A serine at the tip of a helix marked this site on our target, an acyl carrier protein from Actinomycetes. In this family, such a serine carries the phosphopantetheine arm that holds growing acyl chains. Here it lay between an acidic loop and a stretch of hydrophobic side chains.

The target had this sequence: MTSPATTGPAYAAVLAEVTDALHTVLDDLELDDTPITPDTRFVEDLDLESIDLVTLTAELGGRYGDRVDFPAWFASLELSDIIGLTVGQLVQYIAGCLR

Our binder, a nanobody, started as: EVQLLESGGGLVQPGGSLRLSCAASGFTSSRRFMSWVRQAPGKGPEWVSGINGDSTIIYYADSVQGRFTISRDNSKNTLYLQMNSLRAEDTAVYYCARSFDRTELFGIFGVYELSRGQGTLVTVSS

Folding the sequences together gives this model.
């Protein structure tokens, strides 16, 4: 059983992609100077709506193709897990899918 | 800091009307899905109505459909609830809430409360 890396080149590359996708999708004044870290929460820290999450993951789905299935992943999460979802958790999910 | 300040509650006779207001600050209120939630004495909280940032998506609980109207004025960062045809069972503390509407993620209605104000009391009584 192999866990996705939480650090290293693969993790860093995915974090960079997610951060870039966030800036591409969300051009809001409140996000321009907001630092994005693995601990940043999409809903509670960045104040994203569900449509923003749909748009972000559609963008990332385009970048990673059929290696990721964001609708299936979100369907496996409770609403409270989505409310607390962090950038790092998304990165870890993607990195795990790319192994 | 998120602040939600409700006002407009009071005593009203059955069949009467009231308009509640909620002043919002400390977040991007013009984009946020907002709700009214009420809690009657001795009962659990009940979600009443919700509205998205540009007022293109609006929901009502069955118990208030046709009698209550939610609206917002983003230029004033204010949420409203117009309550008509009030009944005794509408007696409750009414809370303005920042909410997360999961419906666009899953196509199935669901609203999660992020935070709420202190509330404003509505009493419907003869």

Residues are numbered sequentially along each chain, not by an antibody scheme. All the structures and outcomes are computed predictions, and none has been checked by experiment. Each variant was built on and compared with the best design so far, which I'll call the template.

We begin in the binder's CDR1 with R31N, which was predicted to be tolerated. Arginine had formed a salt bridge with target D52, whereas the shorter, neutral asparagine only grazed target E49. That bridge apparently counted for little in this setting, and the template kept R31.

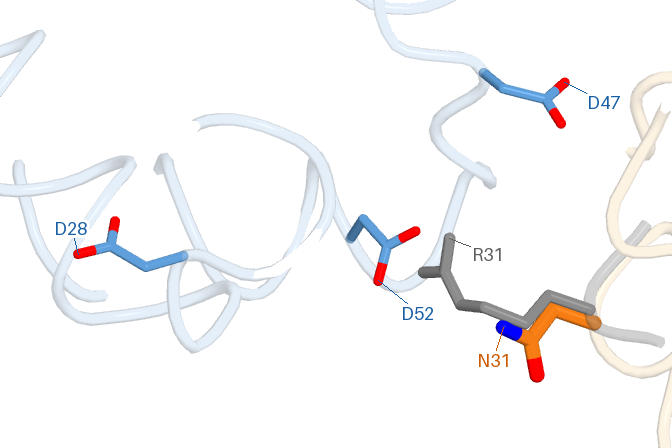
R31N is shown near target D28, D47 and D52, with the old side chain gray, the new one orange and the target's residues blue. Each close-up shows one of several predicted models, with close polar atoms joined by dashes; the text goes by what most predictions agree on, which may be fewer bonds.

With F33L/L114E, predicted affinity fell sharply. The binder's F33 had hydrogen-bonded through its backbone to target E49, and L114, in CDR3, had rested against target V43 and I83. The variant could not be placed reliably. A charge facing two hydrophobic side chains is a plausible cause, but the two mutations were not separated.

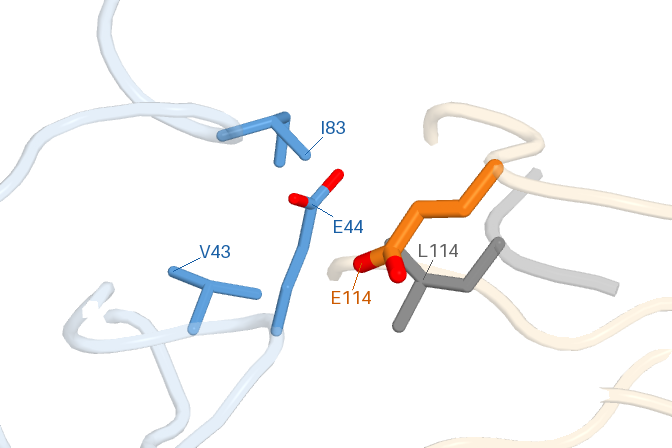
L114E is shown with target V43, E44 and I83.

L105F, in CDR3, was predicted to be advantageous and became the template. Leucine had sat among target S50, L53, V54, F74 and I82. Phenylalanine kept all but I82, while the binder's E104 lost its contact with target I51. A flat ring may have suited this mostly hydrophobic surface in that version of the loop, though the contacts alone do not explain the gain.

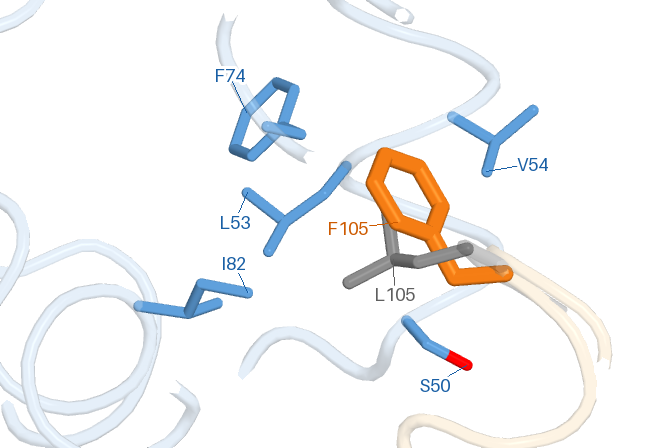
L105F is shown among target S50, L53, V54, F74 and I82.

For R31K/S99T, predicted binding was reduced. In this template R31 lay against target L29, whereas lysine only brushed target E49 and D52. In CDR3, S99 had no steady partner and threonine scarcely reached target E49, while F106 picked up target I82. Keeping the positive charge was not enough to preserve the result, although either mutation could have been responsible.

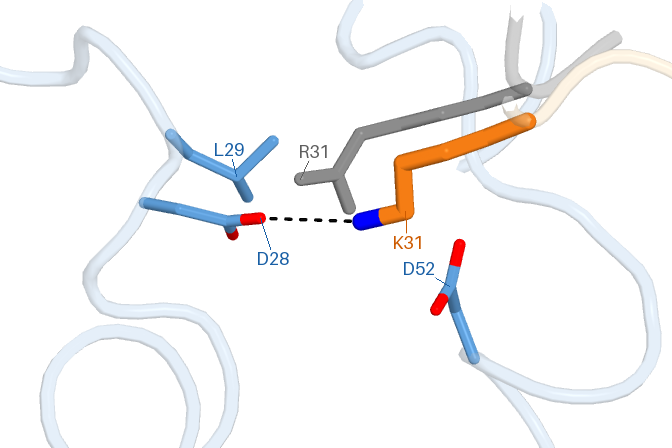
R31K is shown beside target D28, L29 and D52.

E104L, in CDR3, was predicted to be damaging. Glutamate had only skimmed target S50 and I51, and leucine settled against both. Elsewhere, the binder's T28 gained a backbone hydrogen bond to target D47, but R31 lost target L29, F100 lost target I82, and F106 traded target F74 for L79. Closer local packing seems to have come at the expense of the wider fit.

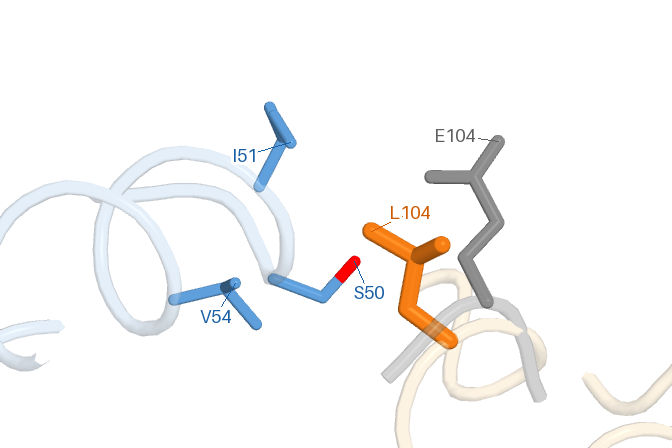
E104L is shown with target S50, I51 and V54.

Next came R32V/R98N, and predicted binding was greatly reduced. R32, in CDR1, had formed salt bridges with target D47 and E49 and hydrogen bonds to the backbone of D47 and L48. R98, in CDR3, had paired with target E44 and D47. No dependable pose remained, probably because two positive charges facing the acidic loop had gone at once.

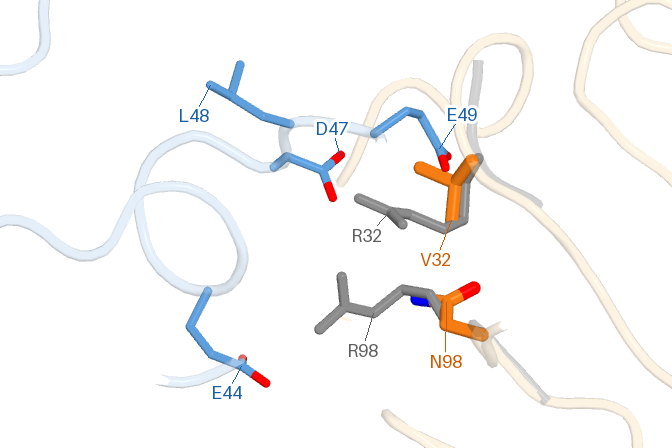
R32V/R98N is laid onto the earlier design's pose, near target E44, D47, L48 and E49.

With F106Q, predicted affinity rose, and the mutation was carried forward. This CDR3 phenylalanine had leaned on target F74. Glutamine instead hydrogen-bonded to the backbone of target F74 and L77 and touched I82. The binder's E104 also regained target I51, and F105 gained a backbone hydrogen bond to target S50. An amide can satisfy exposed backbone groups as a phenyl ring cannot, which may explain the benefit.

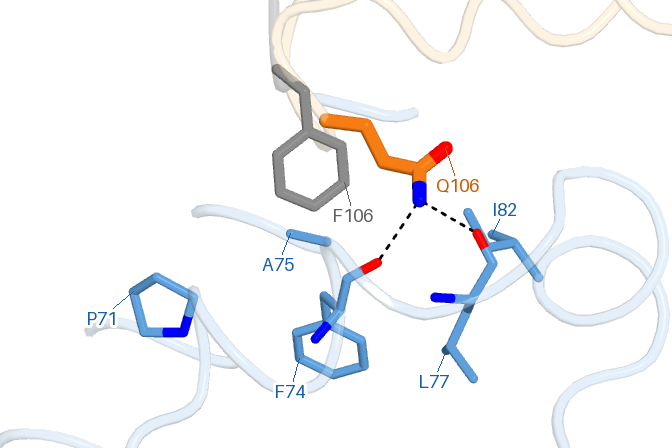
F106Q is shown with target P71, F74, A75, L77 and I82.

F105W lowered predicted affinity. Tryptophan kept the backbone hydrogen bond to target S50 and the same neighbours, including L53, V54, F74 and I82, but the binder's E104 came away from target I51. The larger ring found no new partner and may have nudged the loop aside.

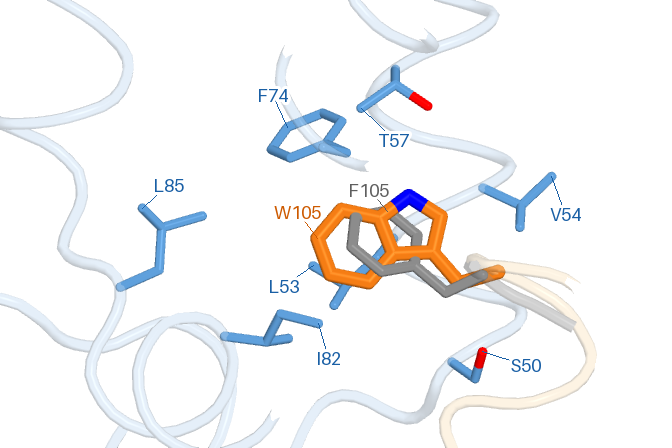
F105W is shown among target S50, L53, V54, T57, F74, I82 and L85.

The pair S99T/L114F improved predicted binding, so both mutations entered the template. Position 99 had no steady target contact before or after, and F114 covered target V43 and I83 as leucine had. The binder's R32 lost hydrogen bonds with target D47, L48 and E49. Fuller coverage by the ring might have outweighed that loss, but neither mutation was tried alone.

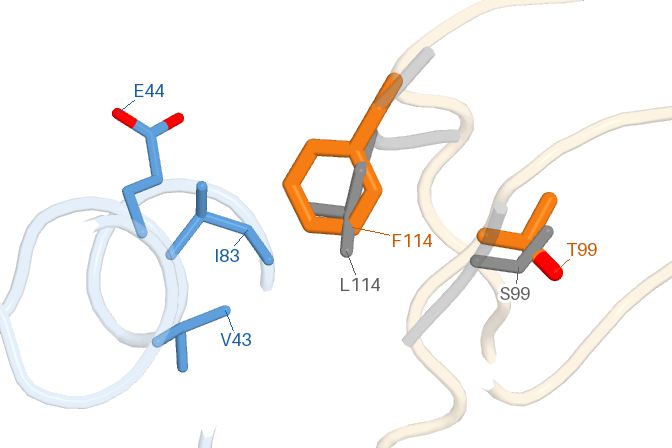
S99T/L114F is shown with target V43, E44 and I83.

F105S was predicted to be severely damaging. Phenylalanine had lain against target S50, L53, V54, F74 and I82, and with serine the binder found no reliable placement. A small polar side chain presumably left too much of that hydrophobic surface uncovered.

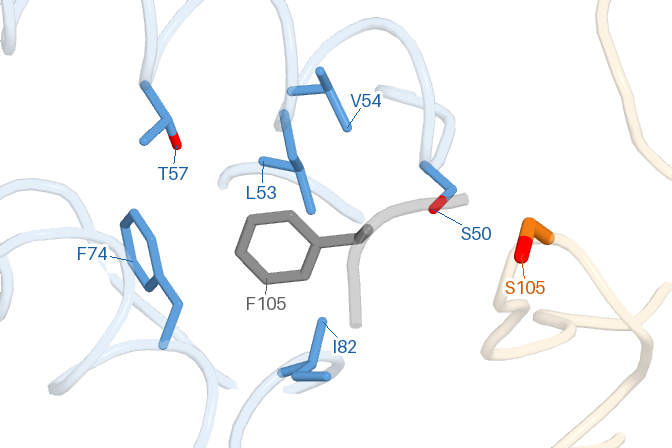
F105S is laid onto the earlier design's pose, among target S50, L53, V54, T57, F74 and I82.

R31N was then tried on the current template, and predicted affinity fell steeply. Here the arginine had been forming a salt bridge with target D28, and without it the pose was uncertain. Remember that the same mutation was tolerated in the starting design. The value of this arginine apparently depended on the rest of the binder.

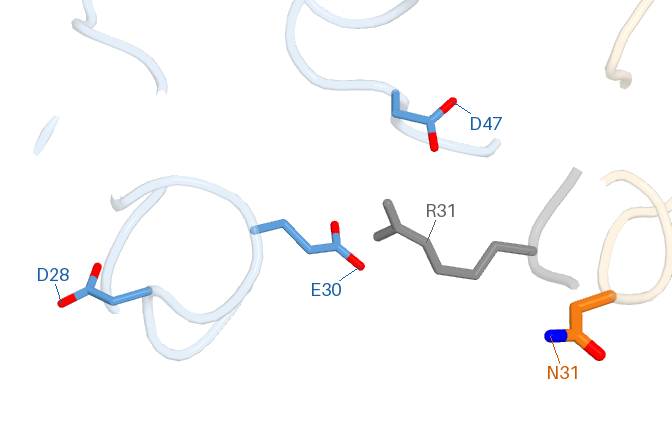
R31N is shown near target D28, E30 and D47.

With R31K/F105L, predicted binding was greatly reduced. The mutations altered both the residue bridging to target D28 and the ring lying against target L53, V54 and F74, and no trustworthy pose emerged. Both changes were chemically conservative, and this variant alone could not tell us which mattered.

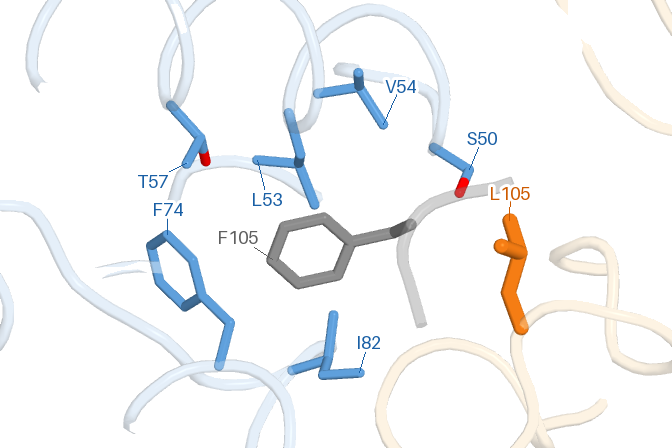
F105L is laid onto the earlier design's pose, with target S50, L53, V54, T57, F74 and I82.

D101S, in CDR3, left predicted binding essentially unchanged, and the template kept aspartate. Either residue hydrogen-bonded to target S50 through its backbone, although the binder's F105 lost its own bond to that serine. A contact made by the main chain can survive a change of side chain, which probably explains the tolerance.

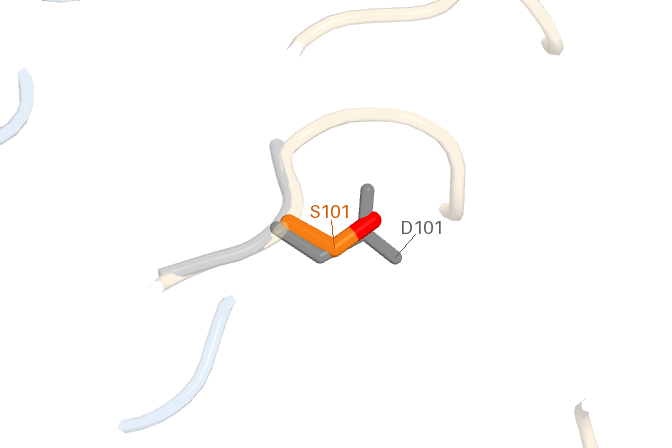
D101S is shown with no target residue close enough to be drawn.

For E104H, the predicted loss of affinity was large. Glutamate had made a backbone hydrogen bond to target S50, whereas histidine pressed against S50 and I51. The binder's F105 also lost its bond to S50, while R32 gained one to the backbone of target V43 and F114 reached target E44. As with leucine, drawing position 104 against the target may have disturbed the seating of the loop.

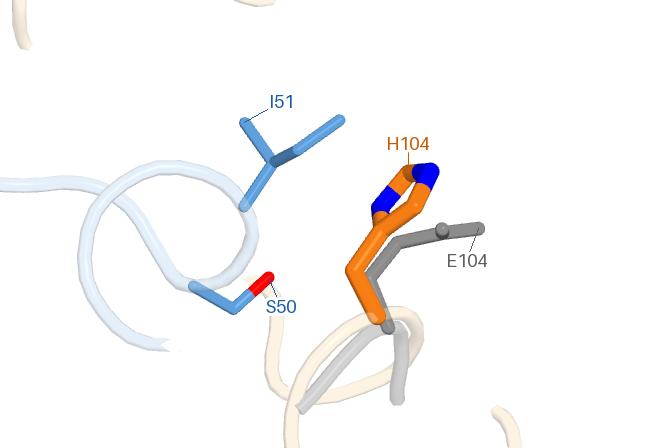
E104H is shown beside target S50 and I51.

F105M/Y112W was predicted to be highly damaging. The binder's F105 had occupied the patch around target L53 and F74, and Y112, further along CDR3, had covered target L79 and I83. The variant had no credible pose. Both replacements were hydrophobic, which suggests that shape mattered at one position or both.

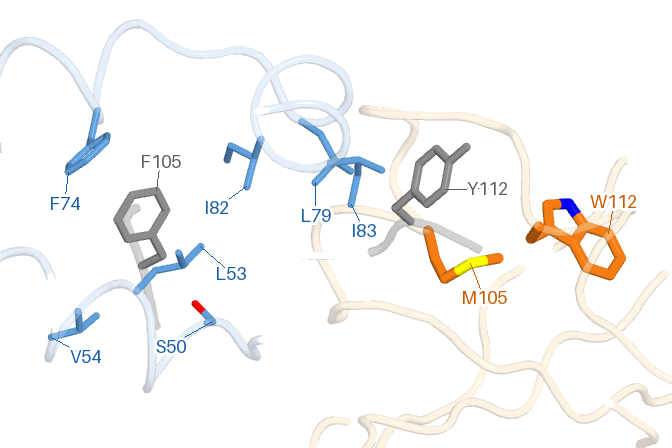
F105M/Y112W is laid onto the earlier design's pose, with target S50, L53, V54, F74, L79, I82 and I83.

Predicted affinity also fell sharply with F105L/G110Y. Leucine kept most of the ring's neighbours but lost target V54 and the backbone bond to S50. In CDR3, G110 had hardly reached target L79, and tyrosine now lay against it. The binder's T28 met target D47, and R32 bonded to the backbone of target V43. These contacts offer no clear reason for so large a fall.

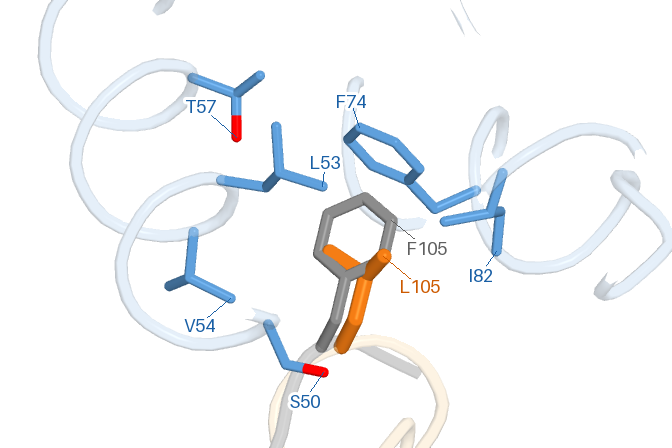
F105L is shown with target S50, L53, V54, T57, F74 and I82.

F105L on its own was predicted to be advantageous and became the template. Leucine touched target S50, L53, F74 and I82, giving up V54 and the backbone bond, so the contacts do not explain the gain. Phenylalanine had been preferred before positions 99, 106 and 114 changed, suggesting that the best fit depended on the surrounding loop. This result also pointed to R31K and G110Y as the liabilities when each was paired with F105L.

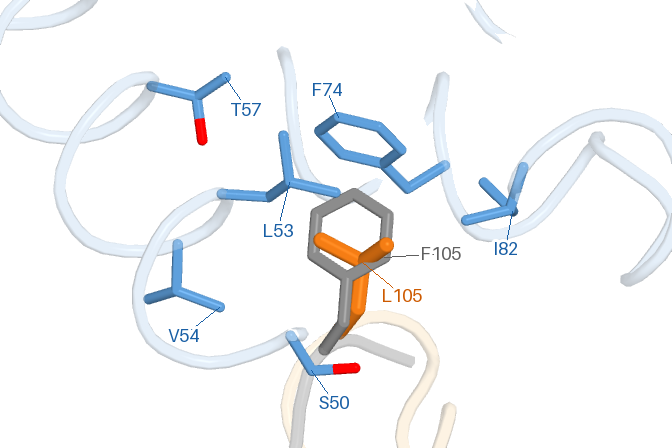
F105L is shown among target S50, L53, V54, T57, F74 and I82.

R32Y greatly reduced predicted binding. Arginine had lain along target E49 and formed salt bridges with both D47 and E49, and the tyrosine variant could not be positioned with confidence. Tyrosine offers bulk and a hydrogen-bonding group, so the missing positive charge is the likely explanation.

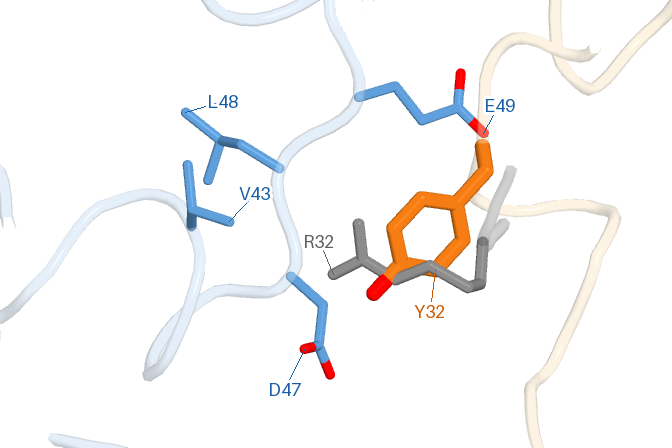
R32Y is shown near target V43, D47, L48 and E49.

With F100S, predicted affinity fell heavily. This CDR3 ring had spanned target V43, E49, S50, L79, I82 and I83, linking the acidic loop to the hydrophobic face. Serine gave no settled pose, presumably because it could not fill that central space.

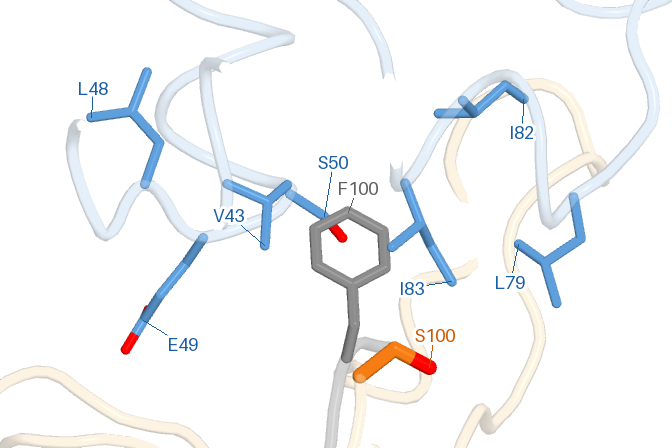
F100S is shown among target V43, L48, E49, S50, L79, I82 and I83.

The best design overall therefore carried S99T/F106Q/L114F, with position 105 back at its original leucine. Its predicted binding was greatly improved over the start, and its interface was modelled with confidence.

Its sequence was: EVQLLESGGGLVQPGGSLRLSCAASGFTSSRRFMSWVRQAPGKGPEWVSGINGDSTIIYYADSVQGRFTISRDNSKNTLYLQMNSLRAEDTAVYYCARTFDRTELQGIFGVYEFSRGQGTLVTVSS

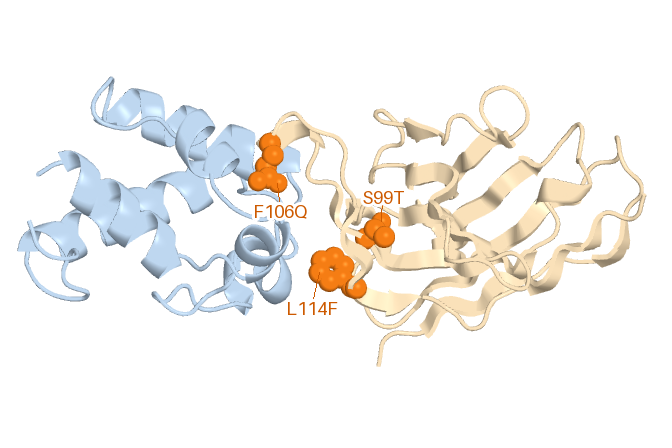
The whole final complex is shown with the target pale blue, the binder pale orange and the side chains that differ from the start as orange spheres.

So what did this target want from a binder? The predictions favored a hydrophobic centre in CDR3, with the ring of F100 between target V43, S50 and I82, and leucine or phenylalanine at 105, depending on context, against target L53 and F74. Beside these, the binder's Y112 and F114 covered target L79, I83 and V43, although F114 was only assessed together with T99. At binder position 106 they favored glutamine, able to bond to the backbone of target F74 and L77. In CDR1 they favored arginines, with R32 facing target D47 and E49, and R31 reaching target D28 or D52.

They argued against serine at binder position 100 or 105, tryptophan at 105, tyrosine in place of G110, leucine or histidine in place of E104, and removing positive charge opposite the acidic loop. A negative charge at 114 was suspect too, though never isolated. Extra contacts alone were a poor guide to predicted affinity, and a mutation judged on one template needed judging again on the next.